The target is the antibiotic biosynthesis monooxygenase of Novosphingobium sp.

Target sequence: MAEKENWGLLGRMVAKPGKRDELIAALQESSRDVPGKLVYLIQLEQDDPDAFWINEVWADKASYDACLTMPQVGRGMEAIQSLVAGMEHRTETVPLGDFD

Starting minibinder sequence: MPTFRFRIDPGVTVEVDYEAFREVVRVYERATGERVPVDDLTAEELERNFVANFYLLLRKLPSKDFRELQRLLRRLQ

This is the structural model for those sequences.
Amino acid sequence: MAEKENWGLLGRMVAKPGKRDELIAALQESSRDVPGKLVYLIQLEQDDPDAFWINEVWADKASYDACLTMPQVGRGMEAIQSLVAGMEHRTETVPLGDFD
Amino acid sequence: MPTFRFRIDPGVTVEVDYEAFREVVRVYERATGERVPVDDLTAEELERNFVANFYLLLRKLPSKDFRELQRLLRRLQ
Repeated sequence: MAEKENWGLLGRMVAKPGKRDELIAALQESSRDVPGKLVYLIQLEQDDPDAFWINEVWADKASYDACLTMPQVGRGMEAIQSLVAGMEHRTETVPLGDFD
Repeated sequence: MPTFRFRIDPGVTVEVDYEAFREVVRVYERATGERVPVDDLTAEELERNFVANFYLLLRKLPSKDFRELQRLLRRLQ
């Protein structure tokens, strides 16, 4: 059984009014096919139409750090620039489970 | 100078200007030991992706330092 080094991140994001779907699409596109991304689960808040949660699982912290420097992530930030309104929670986690 | 509003905590919206951004960079560099070469960029370059650059710094910040950053940004208002 392989040694476990998976790294997780749970965050609460806020979109500008009416832009939640568009922000989510931009985030999903900018991180599509990124090495080491194992889980990218988006859960919409039922009571705040602008808010959603992203639960991410990465192969390791280094893979996440490397992702943030990729050119396609940088290019995707132009779309996010006009859509994002907040980040209200950010917690690093130790995910348990089989993510392959 | 460009500014934007950002929800940093439930019920808390801060206005982020260049001064607030520089303070976030200082927190980041202290927390991670990494340098962010903001002085190497022109004002136009920073303005072009101001919100996105702020967002990326938050994504890189360790969680314990994110709470300190929330407090800092509230004080700067």

All structures and outcomes described here are computed predictions, not laboratory measurements.

The first variant carries A52S, in the binder's second helix, where alanine packs against target M77 and hydrogen bonds through its backbone to target Q81. The predicted effect is negative relative to the starting design, which remains the reference. The model finds no reliable placement for the variant; a hydroxyl may be poorly suited to a spot beside a nonpolar methionine.

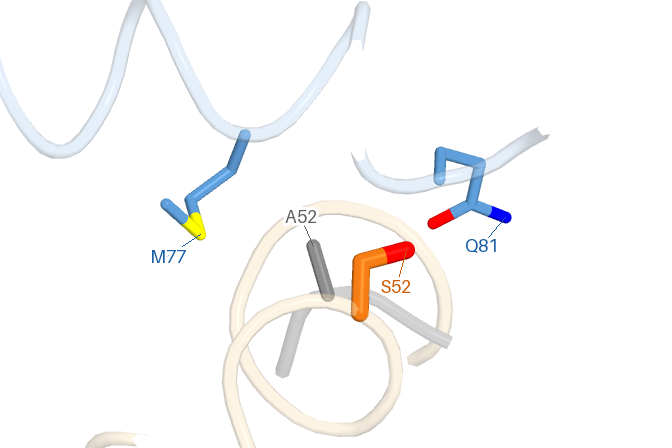
A52S overlaid on the reference pose near target M77 and Q81, with the old side chain gray, the new one orange and target residues blue. Throughout, dashed lines are the polar contacts of just the one model drawn; some don't hold up in repeat predictions, and the text doesn't count them.

R7Y alters the binder's first strand. The arginine forms salt bridges with target D48 and E88, rests on V14, lies near the like-charged R12, and pairs its backbone with A85 and M87. This variant is much less likely to bind, by the model, and its pose is uncertain. Tyrosine could keep the backbone bonds, so the lost positive charge is a likely cause.

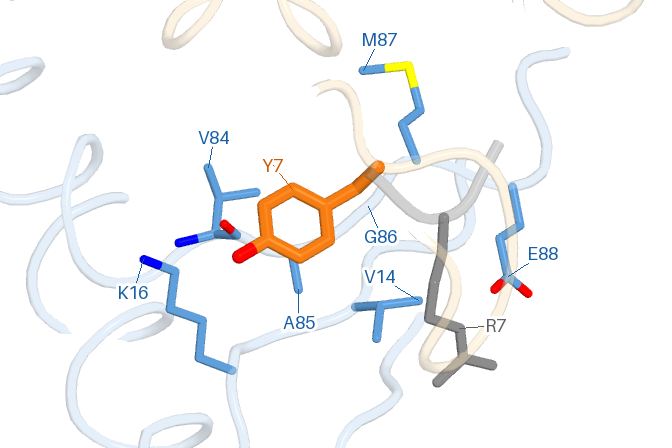
R7Y overlaid on the reference pose, with target V14, K16 and V84 to E88.

I8F and P10Y are made together, in that strand and the following loop. The isoleucine grazes target M87 and E88, and the proline grazes E88. The pair is predicted to be strongly deleterious, leaving no dependable pose. Two aromatic rings may crowd the strand, but their effects cannot be separated.

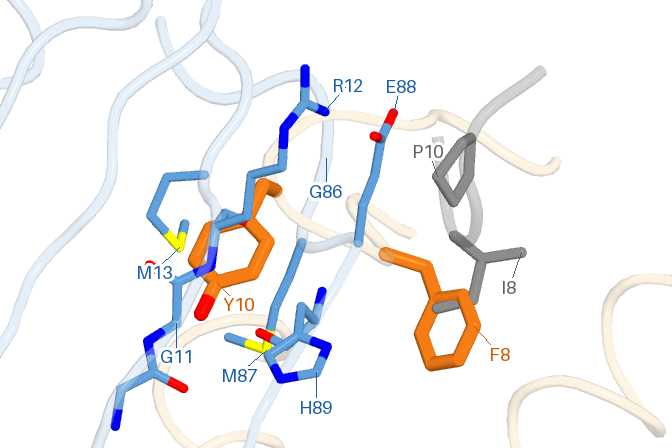
I8F and P10Y overlaid on the reference pose, with target L10 to M13 and G86 to H89.

In the binder's third helix, S63G is combined with F66W. The serine hydrogen bonds to the backbone of target R90 and E92, while the phenylalanine lies against M87, H89 and R90. The modelled interface deteriorates, and the binder cannot be placed with confidence. Removing the hydroxyl, loosening the helix with glycine or enlarging the ring could each be responsible.

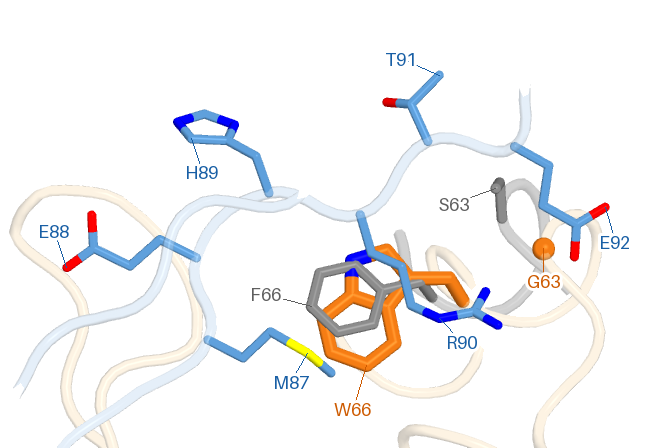
S63G and F66W beside target M87 to E92.

D9A replaces an aspartate of the first strand that makes only marginal contact with target E88. It is predicted to stabilize the complex, and this variant becomes the reference. Alanine has just as little contact, but binder Q70 gains a hydrogen bond to the backbone of target E88. Removing a negative charge near that glutamate plausibly relieves repulsion.

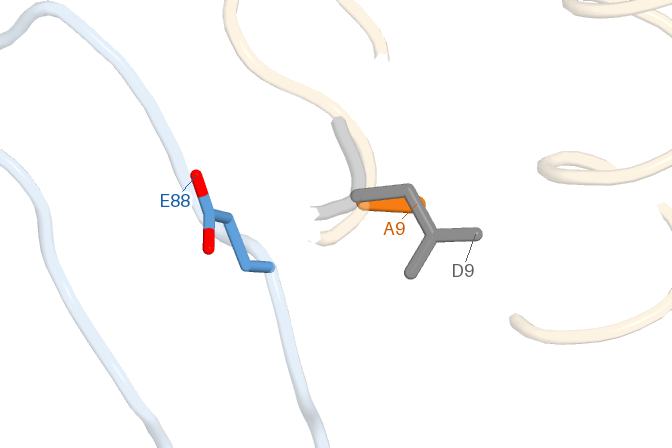
D9A beside target E88.

L58Y changes a leucine in the second helix that packs against target M87 and makes a backbone hydrogen bond to R90. The predicted effect is strongly negative. No trustworthy pose emerges, so contacts offer no explanation, although the larger ring may not fit among its present neighbors.

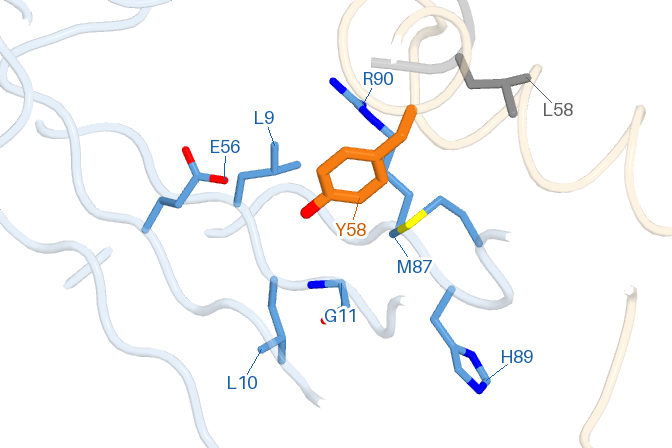
L58Y with target L9 to G11, E56, M87, H89 and R90.

S63D puts a carboxylate in place of the hydroxyl that bonds to the backbone of target R90 and E92. By the model, the variant is less likely to bind. The aspartate forms a salt bridge with target R90, packs against T91 and E92 and bonds to the E92 backbone, but also approaches that residue's negative charge. Binder R59 loses its packing on target M87, and binder Q70 its bond to target E88. These costs appear to outweigh the gains here.

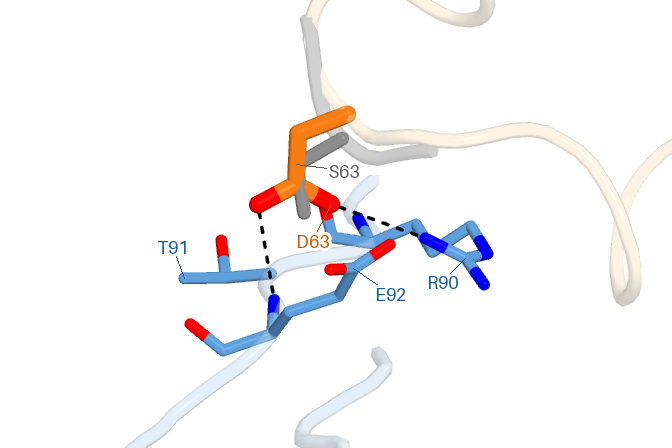
S63D beside target R90, T91 and E92.

The next variant pairs I8L with L58Y. The isoleucine lies at the fringe of target M87 and E88; the leucine contacts M87 and bonds through its backbone to R90. The modelled interface improves, and both replacements enter the reference. Binder L8 stays peripheral, while Y58 spreads across target M87, H89 and R90 and adds a hydrogen bond to the H89 backbone. Binder E47 gains a salt bridge with target K16, binder P10 and R48 gain packing, and several backbone bonds to target Q81 disappear. Since L58Y fares badly alone, the replacement at position 8 may let the ring settle.

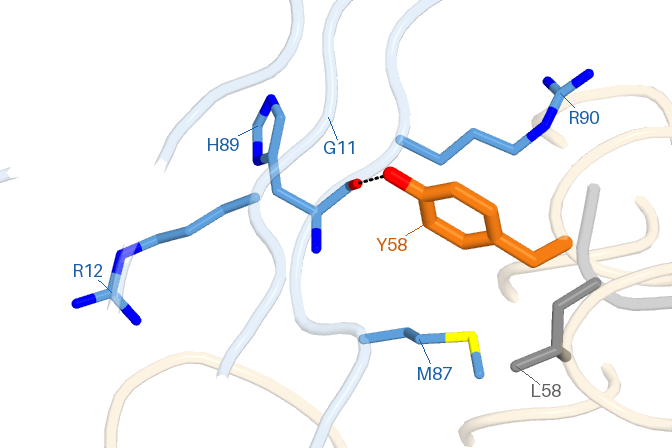
L58Y with target G11, R12, M87, H89 and R90.

Y58L keeps binder L8 but removes the ring that covers target M87, H89 and R90. This is predicted to destabilize the complex greatly. Leucine retains only the M87 packing and the backbone bond to R90, and the salt bridge to target K16 is lost, although some bonds to Q81 return. I8L alone therefore does not account for the preceding gain, which seems to need the tyrosine as well.

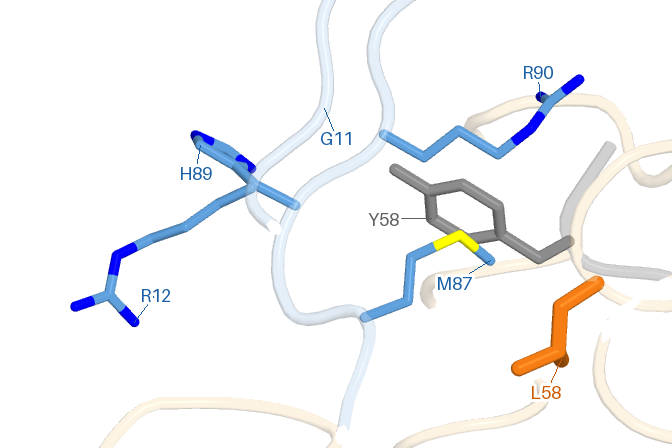
Y58L with target G11, R12, M87, H89 and R90.

Y55N replaces a tyrosine of the second helix that sits among target M13, L27, M77, I80 and M87. The replacement is predicted to be highly deleterious, and the model no longer settles on a pose. A short, polar asparagine probably leaves this hydrophobic pocket unfilled.

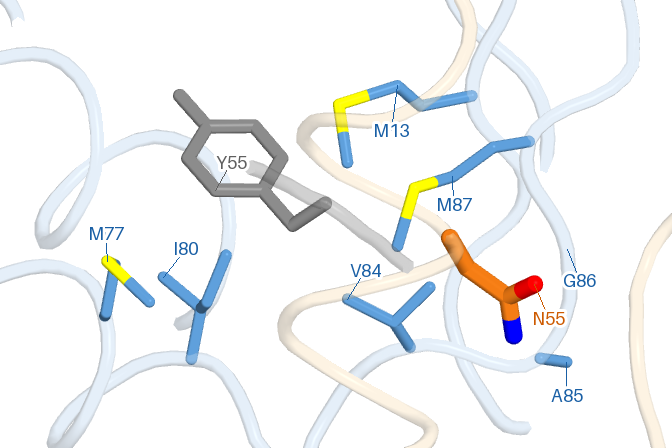
Y55N overlaid on the reference pose, with target M13, M77, I80 and V84 to M87.

R7Y is now tested in the current reference, where arginine still pairs with the target strand and bridges to target D48 and E88. The modelled interface deteriorates sharply, with no credible pose. The same result in two backgrounds supports a role for the positive charge.

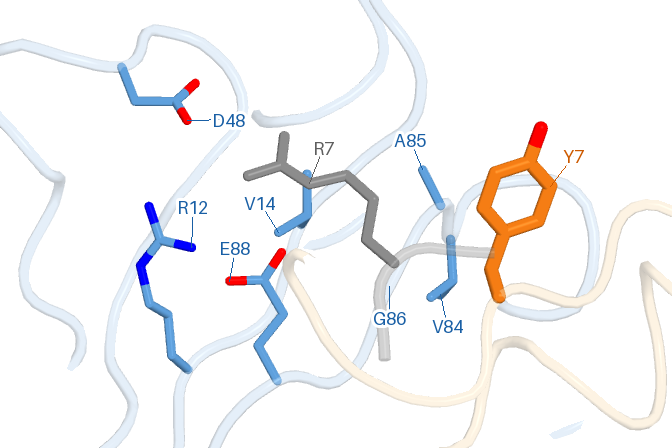
R7Y overlaid on the reference pose, with target R12, V14, D48, V84 to G86 and E88.

Y55W and L56Y together enlarge the tyrosine in the target's hydrophobic pocket and the adjacent leucine, which touches target M77. The model rates this variant far less likely to bind and cannot position it reliably. Overpacking is a reasonable inference, though either ring could be the cause.

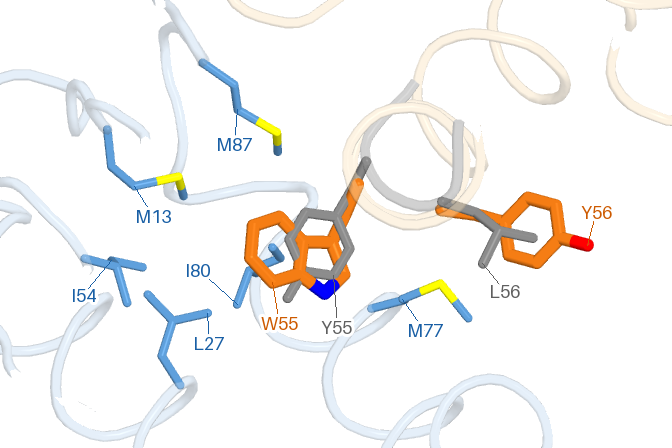
Y55W and L56Y overlaid on the reference pose, with target M13, L27, I54, M77, I80 and M87.

L8N makes a polar residue of the leucine that brushes target M87 and E88. It is predicted to be neutral, and the reference keeps leucine. Asparagine makes the same faint contacts. Leucine itself is thus dispensable, and what helps binder Y58 may be the absence of isoleucine, which branches close to the backbone.

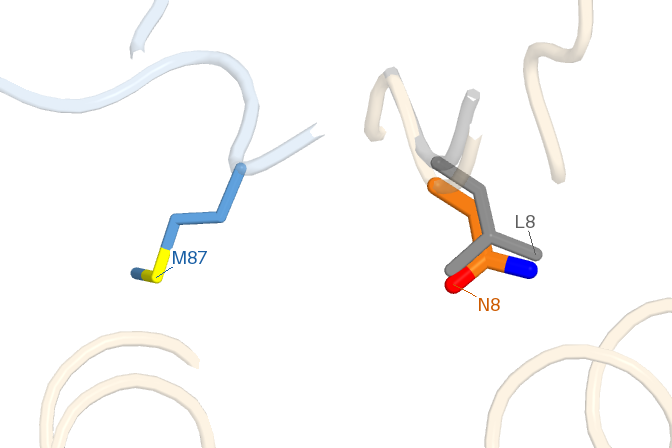
L8N beside target M87.

S63D is next made in the reference containing L8 and Y58, where the serine hydrogen bonds to target R90 alone. The predicted effect is positive, and the aspartate is carried forward. It again forms a salt bridge with target R90 and packs against T91 and E92, now with an additional backbone bond to E92, whose like charge remains close. The only loss elsewhere is the packing of binder R48 on target S82. The serine contributes less in this background, so exchanging it probably costs less.

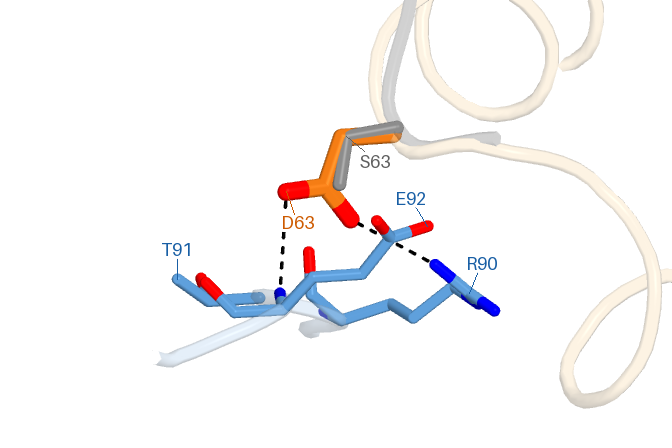
S63D with target R90, T91 and E92.

Q70K replaces a glutamine in the third helix that now only skims target E88. The replacement is predicted to destabilize the complex severely, and no convincing pose results. The contacts do not explain this, since a lysine near a glutamate might seem favorable.

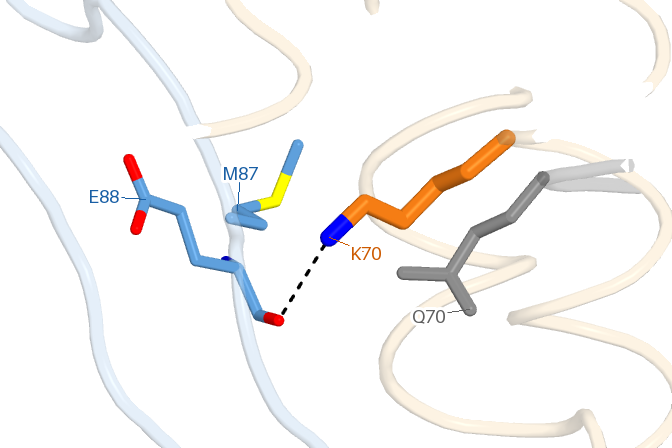
Q70K beside target M87 and E88.

F54M exchanges a ring in the second helix, packed against target M87, for a flexible nonpolar chain. The modelled interface is essentially as good as before, and the reference keeps phenylalanine. Methionine preserves the contact, while binder Y58 trades its M87 packing and its bond to target H89 for packing on target L9 and G11. These changes seem to balance.

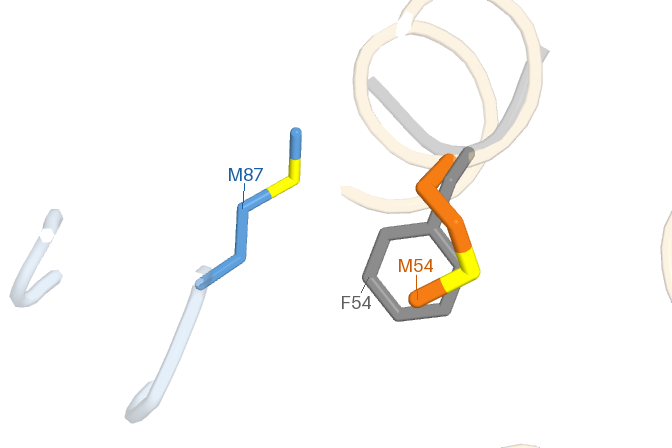
F54M beside target M87.

Y55Q is combined with Y58L. The first tyrosine fills the pocket around target M13 and M77; the second covers target M87, H89 and R90 and bonds to the backbone of R12 and H89. The predicted effect is strongly negative, and the pose becomes uncertain. This agrees with the earlier loss of each ring, although the share due to glutamine is not isolated.

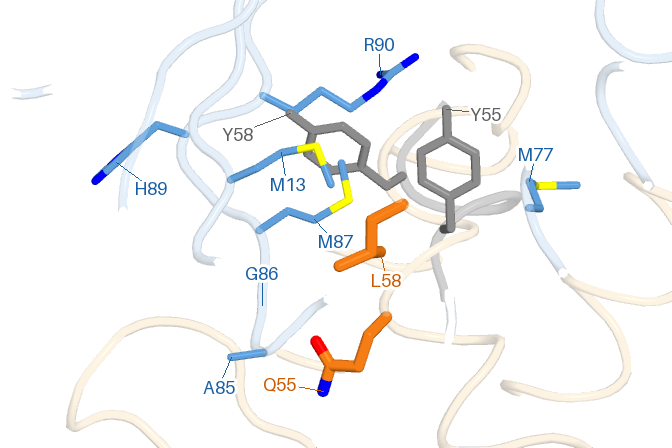
Y55Q and Y58L overlaid on the reference pose, with target M13, M77, A85 to M87, H89 and R90.

The best design overall carries I8L, D9A, L58Y and S63D. Its interface is modelled with confidence, and it is predicted to be far more likely to bind than the starting design.

Final sequence: MPTFRFRLAPGVTVEVDYEAFREVVRVYERATGERVPVDDLTAEELERNFVANFYLLYRKLPDKDFRELQRLLRRLQ

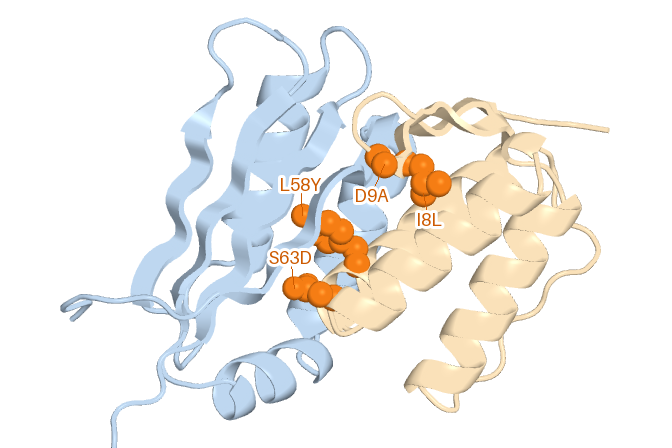
The whole final complex, with the target pale blue, the binder pale orange and side chains that differ from the start as orange spheres.

Against this target, the predictions favor a binder that pairs with the strand at target A85 to M87 and covers the neighboring hydrophobic surface. Binder position 7 is best kept as arginine, facing target E88, with uncharged alanine preferred to aspartate at 9. Tyrosine at 55 fills the pocket lined by target M13, L27, M77, I80 and M87, supported by alanine at 52 and either phenylalanine or methionine at 54. Tyrosine at 58 adds packing and hydrogen bonds around target H89 and R90 when position 8 is leucine or asparagine, and in the L8/Y58 background aspartate at 63 is favored beside target R90. Binder R59, never varied, supplies a salt bridge to target E56.

The predictions disfavor tyrosine at binder position 7, serine at 52, smaller polar residues at 55 and lysine at 70, as well as the paired replacements I8F/P10Y, Y55W/L56Y and S63G/F66W. The preferences at 58 and 63 depend on the rest of the binder, so replacements there are best judged in combination.